# Fitting a Minibinder to a Bacterial Helix-Turn-Helix Protein

A tyrosine stands at the centre of the site considered here, offering an aromatic ring to pack against and a hydroxyl to hydrogen bond with. It sits on a helix of the target, a bacterial helix-turn-helix domain-containing protein, and the binder is a 93-residue minibinder. All structures and binding outcomes described here are computed predictions, not measurements.

Target sequence: MGGDDILKCKIKNSELAKENIALQGLTQVEFSVIIGISNSYLSQVLNGKRTCKSSTAKKIADALHSDIKTQFNVFDYGVE

Starting binder sequence: PSDKEIMRAVLEAGKRANDPRVLEGALDAARYLFRKMGKKGVIRVLREIAKTDSDEQIRQAASRLANTFDDIDNLSEEEQLNFIRAELKQMAQ

The predicted pose of the binder on its target:
């Protein structure tokens, strides 16, 4: 049953996301303030070392002026 | 002092976290709070601080930490403390 509460998102292309942030004139710290999560956690997500929940992925994608499907691979561990 | 008062003191110490002794003391207090009330309890206290504290820097740090801890499953004690350490050091800048 546990999969209906577990939807994880992993960044597709770390380098493009980081380039997007930089082209907006933002540091990663500034971006983390906009997202509302710790900079260390954001770094792990952006580098593909850790997945995030869809709500966090949405915040990141919106701040990149993009969408979840463009920026993230989405995994549902509770669906066949 | 209450658990909320201790957590607030941990965050307030971030303003002086360039001093390693201040940082170490704050992390010891954070460790105590995690051991006493668990991650779920720490999240609750952080969210209360984020909603009610008069200091915007304190509210924002509390909010970021609560969001981060709530998002991540299965954090070890050391990982939890490392997130707090990073937040406190950021506050000192």
């Amino acid at each position: 049953m546990g999969g209906d509460d577990i939807l994880k998102c992993k960044i597709k292309n770390s380098e493009l996301a980081k380039e997007n942030i930089a082209l907006q004139g933002l540091t990663q710290v500034e971006f983390s303030v906009i997202i509302g999560i710790s900079n260390s956690y954001l770094s792990q997500v952006l580098n593909g070392k850790r997945t995030c929940k869809s709500s966090t992925a949405k915040k990141i994608a919106d701040a990149l002026h993009s969408d979840i499907k463009t920026q993230f691979n989405v995994f549902d561990y509770g669906v066949e | 002092p209450s658990d909320k008062e201790i957590m607030r003191a941990v965050l307030e110490a971030g303003k002086r976290a360039n001093d390693p002794r201040v940082l170490e003391g704050a992390l010891d207090a954070a460790r105590y709070l995690f051991r006493k009330m668990g991650k779920k309890g720490v999240i609750r206290v952080l969210r209360e601080i984020a909603k009610t504290d008069s200091d915007e820097q304190i509210r924002q740090a509390a909010s970021r930490l609560a969001n981060t801890f709530d998002d991540i499953d299965n954090l070890s004690e050391e990982e939890q403390l490392n997130f707090i350490r990073a937040e406190l050091k950021q506050m000192a800048q």

In the starting model, binder residues T68, D71, I72 and F83 surround that tyrosine, Y41. On one side, R64, N67 and T68 of binder helix 4 follow the target loop from G36 to S38. Elsewhere, the binder's D73 and E79 form salt bridges with target K8 and R50, respectively. Each round alters the parent sequence, meaning the best design so far, and is judged against it.

## Round 1: R64K and F83A

The variant assessed here carries R64K and F83A, and its predicted binding is weaker than that of the parent sequence. In the parent, R64 lies against target G36 and I37, while F83, on helix 5, covers target S40 and Y41. The variant cannot be placed reliably on the target. Removing the phenyl ring plausibly costs packing, but this round cannot separate the two changes, and neither is kept.

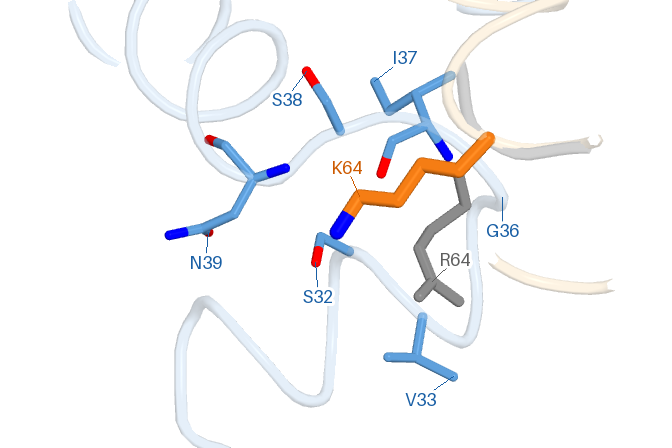
R64K is overlaid on the parent's pose near target G36, I37 and S38, with the old side chain gray, the new one orange and the target's residues blue. Here and below, any dashes link polar atoms that lie close in one sampled model; the discussion ignores those that don't recur across predictions.

## Round 2: A86S

Once A86S is in the sequence, affinity is predicted to be higher. This helix 5 position only grazes target S40, whether it holds alanine or serine. A hydroxyl may suit the polar edge of the site, although no new hydrogen bond appears to explain the gain. S86 joins the parent sequence.

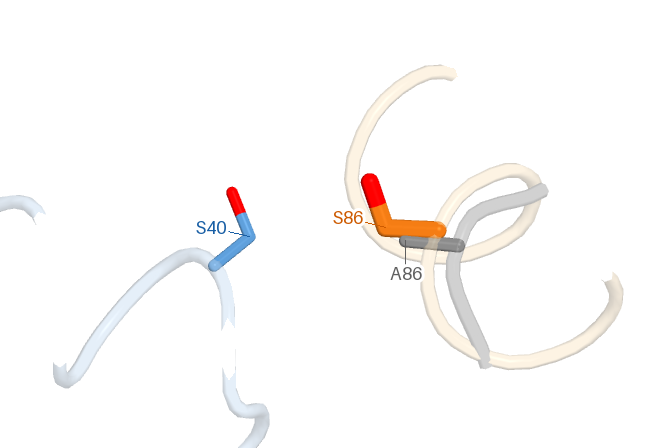
A86S is shown beside target S40.

## Round 3: D70E and F83N

The variant with D70E and F83N looks, in the model, like a worse binder than the parent sequence. D70, on helix 4, hydrogen bonds to target K53 through its backbone, which glutamate could in principle also do. Asparagine at 83 puts a small polar amide where a ring met target S40 and Y41. That makes F83N the likelier culprit, but the variant has no dependable pose and neither change is tested alone. Both are dropped.

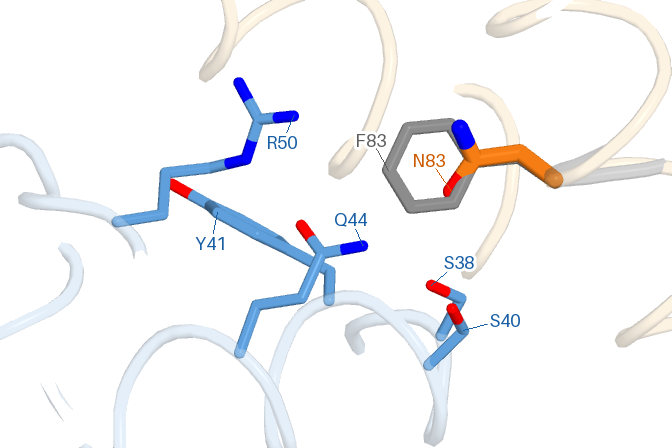
F83N is overlaid on the parent's pose among target S40, Y41, Q44 and R50.

## Round 4: R64K

The R64K variant seems, by prediction, to bind the target less strongly than the parent sequence. Lysine retains the positive charge but lacks the flat guanidinium group of the arginine that rests on target G36 and I37. No convincing bound arrangement emerges, so the structural cause is unclear. The parent keeps R64.

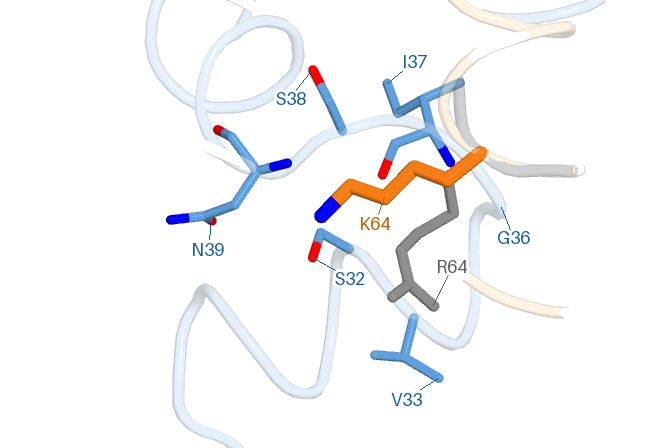
R64K is overlaid on the parent's pose beside target G36, I37 and S38.

## Round 5: Q60L

Here the change is Q60L, and computed binding is stronger than that of the parent sequence. Neither glutamine nor leucine at this helix 4 position holds a lasting contact with the target, so the interface offers no explanation. Leucine favors helical structure and might steady the helix that carries much of the binding surface. L60 is carried forward.

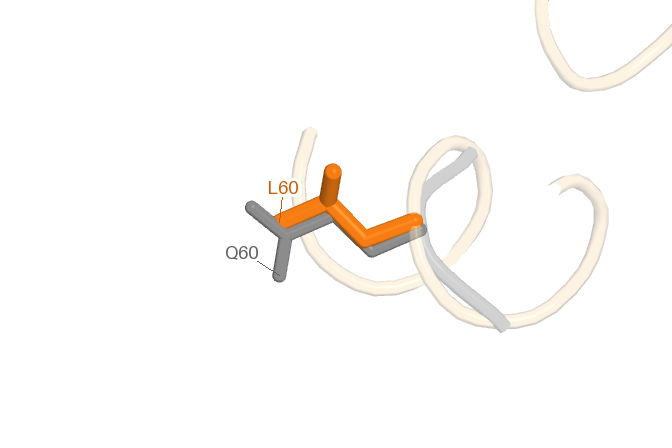
Q60L is shown with no target residue close enough to be drawn.

## Round 6: E24K

With E24K in place, affinity is expected to rise. Position 24 lies on helix 2 and has no persistent contact with the target before or after. Reversing its charge could alter electrostatics within the binder, but the contacts do not establish a cause. K24 joins L60 and S86 in the parent sequence.

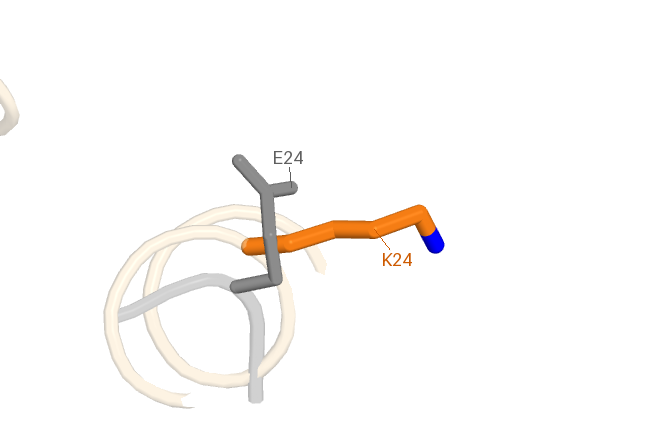
E24K is shown with no target residue within drawing range.

## Round 7: I72Q

The I72Q variant is modelled as a worse binder than the parent sequence. I72, in the loop after helix 4, nestles against target Y41 and R50. Glutamine preserves that packing and adds hydrogen bonds to both residues and to the backbone of target T51, while binder D73 gains a salt bridge to target K53.

The added contacts do not account for the decline. One possibility is that they fail to repay the cost of stripping water from a flexible polar side chain and fixing it in place. I72 stays.

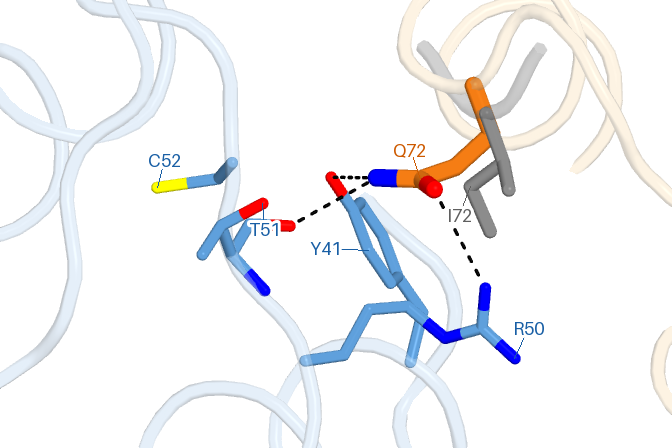
I72Q is shown with target Y41, R50, T51 and C52.

## Round 8: E87L

The E87L variant appears in the prediction to bind far less strongly than the parent sequence. E87, on helix 5, only brushes target S38, yet with leucine there the binder finds no well-defined position on the target. So light a contact does not explain so large a loss. A charged, hydrated side chain may suit this polar rim better than a hydrophobic one. E87 is retained.

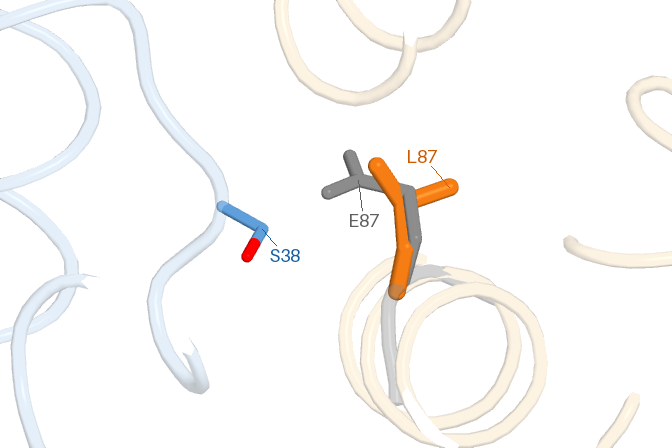
E87L is overlaid on the parent's pose next to target S38.

## Round 9: R64K

R64K is now assessed alongside L60 and K24, and its predicted binding is stronger than that of the parent sequence. Lysine keeps arginine's packing against target G36 and I37 and extends it to S38. Binder T68 also gains a further hydrogen bond to S38, suggesting a closer fit along the loop.

The same change lost in round 4, when the parent lacked L60 and K24. A substitution's value can therefore depend on residues that make no regular contact with the target. K64 is adopted.

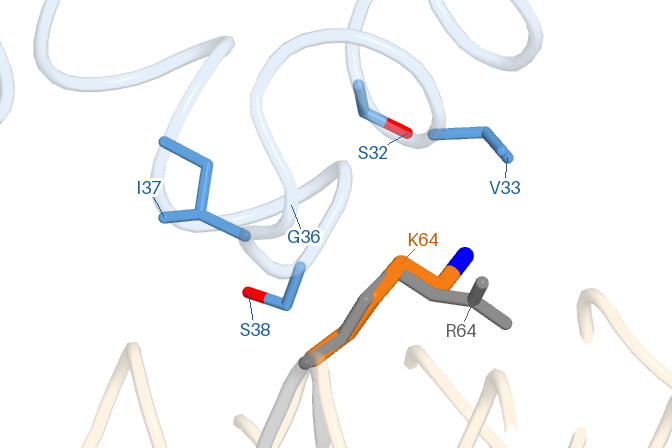
R64K is shown against target G36, I37 and S38, with S32 and V33 nearby.

## Round 10: K64R and Q80D

Once K64R and Q80D are introduced, computed affinity is lower. Arginine still meets target G36 and I37 but gives up S38, and binder F83 loses a contact that it makes with target Q44 in the parent. Position 80, on helix 5, has no stable target partner in either form. The result agrees with round 9, although aspartate, a poor helix former, may contribute. Both changes are discarded.

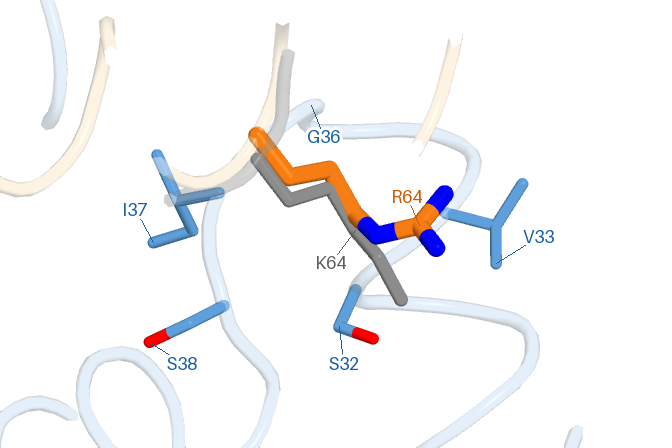
K64R is shown near target G36, I37 and S38.

## Round 11: F83Y

The F83Y variant looks like a poorer binder than the parent sequence in the prediction. Tyrosine covers target S40, Y41 and Q44 as phenylalanine does, and adds hydrogen bonds to target Q44 and R50. As in round 7, the price of desolvating a polar group may exceed what its bonds return. F83 remains.

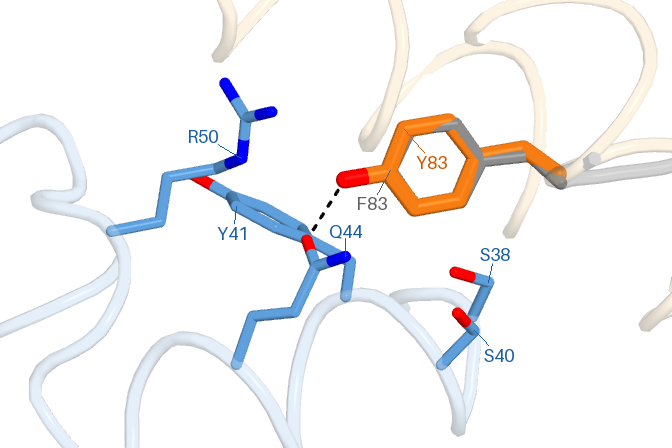
F83Y is shown among target S40, Y41, Q44 and R50.

## Round 12: T68L and Q90L

With T68L and Q90L, the modelled binder seems to hold the target far less strongly than the parent sequence does. T68 fits against target S38 and Y41 and hydrogen bonds to S38, including its backbone. Q90, on helix 5, rests on target V29. The variant yields no trustworthy pose. Leucine is bulkier than threonine and has no hydroxyl, which makes T68L a reasonable suspect, but Q90L cannot be cleared. Neither is kept.

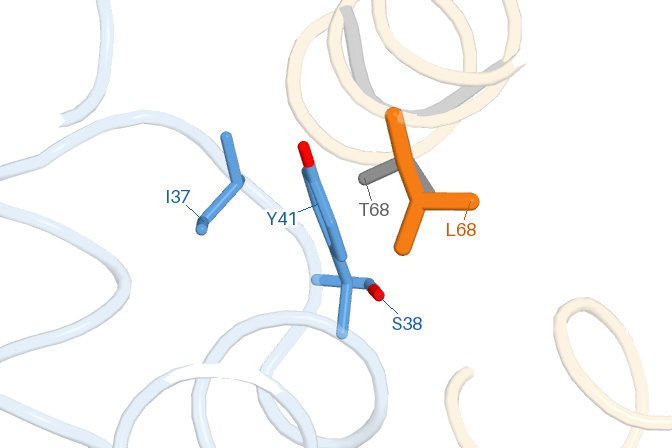
T68L is overlaid on the parent's pose with target I37, S38 and Y41.

## Round 13: D71L and E87Y

This round assesses D71L with E87Y, and predicted binding is far weaker than that of the parent sequence. D71, at the end of helix 4, hydrogen bonds to target Y41 and T56 and lies against Y41 and K53. E87 skims target S38 and N39. The variant's placement is uncertain, but a leucine side chain cannot supply aspartate's hydrogen bonds. Since position 87 was sensitive by itself in round 8, either change could be responsible. Both acidic residues stay.

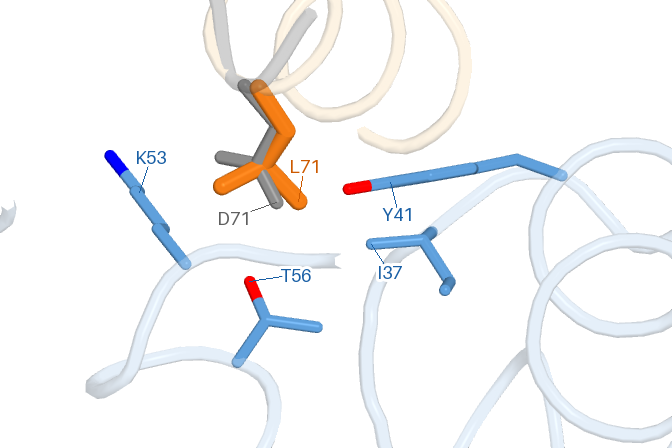
D71L is overlaid on the parent's pose with target I37, Y41, K53 and T56.

## Round 14: K64V and I72G

Once K64V and I72G are in the sequence, affinity is predicted to be higher. Valine reaches the same target residues as lysine, G36, I37 and S38, with a compact nonpolar side chain. Glycine gives up isoleucine's packing on target R50 and only just reaches Y41.

Next door, binder D71 gains packing against target C52 and a hydrogen bond to the backbone of K53. Meanwhile, binder T68 loses its added hydrogen bond to S38, and Q90 leaves target V29. Glycine's backbone freedom may let D71 settle closer, although this round cannot divide the credit. Both changes enter the parent sequence.

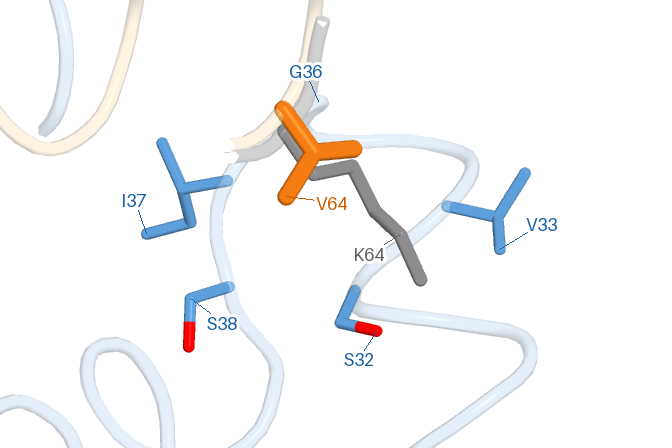
K64V is shown beside target G36, I37 and S38.

## Round 15: F83Y

Built on the parent containing V64 and G72, the F83Y variant is modelled as a far worse binder. The ring still lies against target S40, Y41 and Q44, and tyrosine hydrogen bonds to Q44, this time without the bond to R50. Its loss in two backgrounds suggests that this patch accommodates a plain phenyl ring better than a hydroxylated one. F83 is retained.

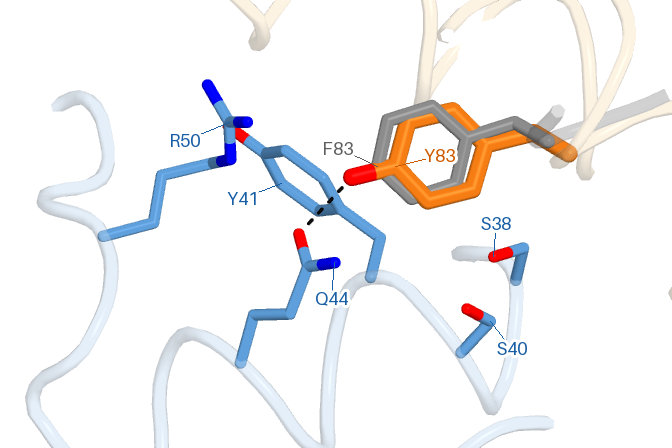
F83Y is shown with target S38, S40, Y41, Q44 and R50.

## Round 16: V64K

The V64K variant seems, by computation, to bind less strongly than the parent sequence. Both side chains touch target G36, I37 and S38. With lysine, binder L60 picks up target V33, but T68 loses its packing against S38. This reversal isolates a preference for valine when G72 is present, perhaps because the smaller residue lets helix 4 seat better on the loop. V64 stays.

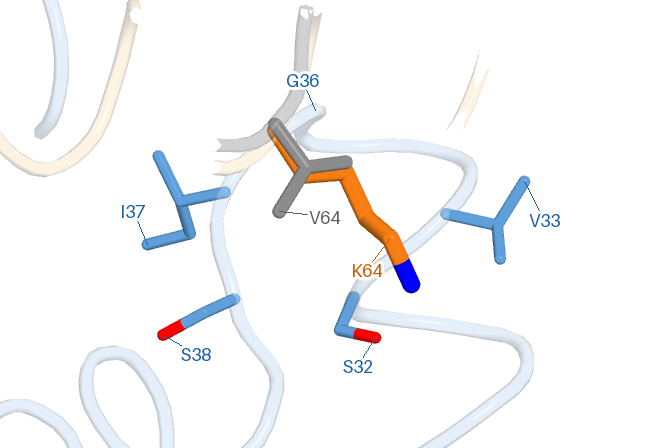
V64K is shown near target V33, G36, I37 and S38.

## What the target wants from a binder

The best design is the one from round 14, carrying E24K, Q60L, R64V, I72G and A86S relative to the start. It is predicted to bind far better than the starting design, and its interface is modelled with confidence.

Final binder sequence: PSDKEIMRAVLEAGKRANDPRVLKGALDAARYLFRKMGKKGVIRVLREIAKTDSDEQIRLAASVLANTFDDGDNLSEEEQLNFIRSELKQMAQ

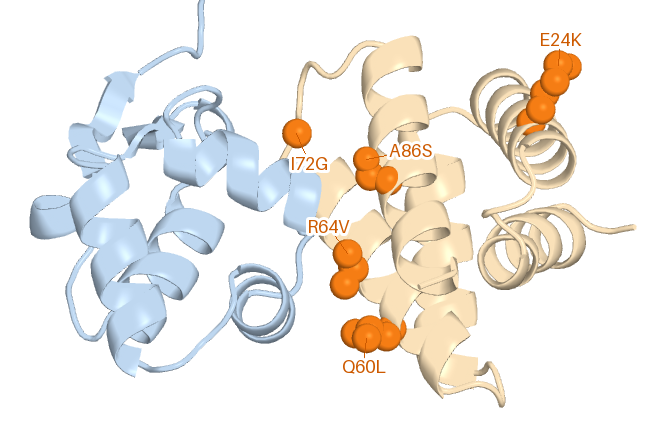
The whole final complex is shown with the target pale blue, the binder pale orange and the side chains that differ from the start as orange spheres.

The predictions favor a binder that surrounds target Y41 with a phenylalanine at 83 and short hydrogen-bonding side chains at 68 and 71, though T68 and D71 were only changed in pairs. Along the target's G36 to S38 loop, binder N67 and T68 bond to the backbone, and position 64 does best as valine when 72 is glycine. Acidic binder residues answer the target's basic ones, with D73 pairing with K8 and K53, and E79 with R50. Binder S86, L60 and K24 are also favored, for reasons the contacts leave open.

The predictions disfavor tyrosine at 83 and glutamine at 72 despite their extra hydrogen bonds, as well as leucine in place of E87. Every variant that removes the ring at 83, or puts leucine at 68 or 71, also fares worse. Position 64 is best judged in context, since its preference shifts as the rest of the binder changes.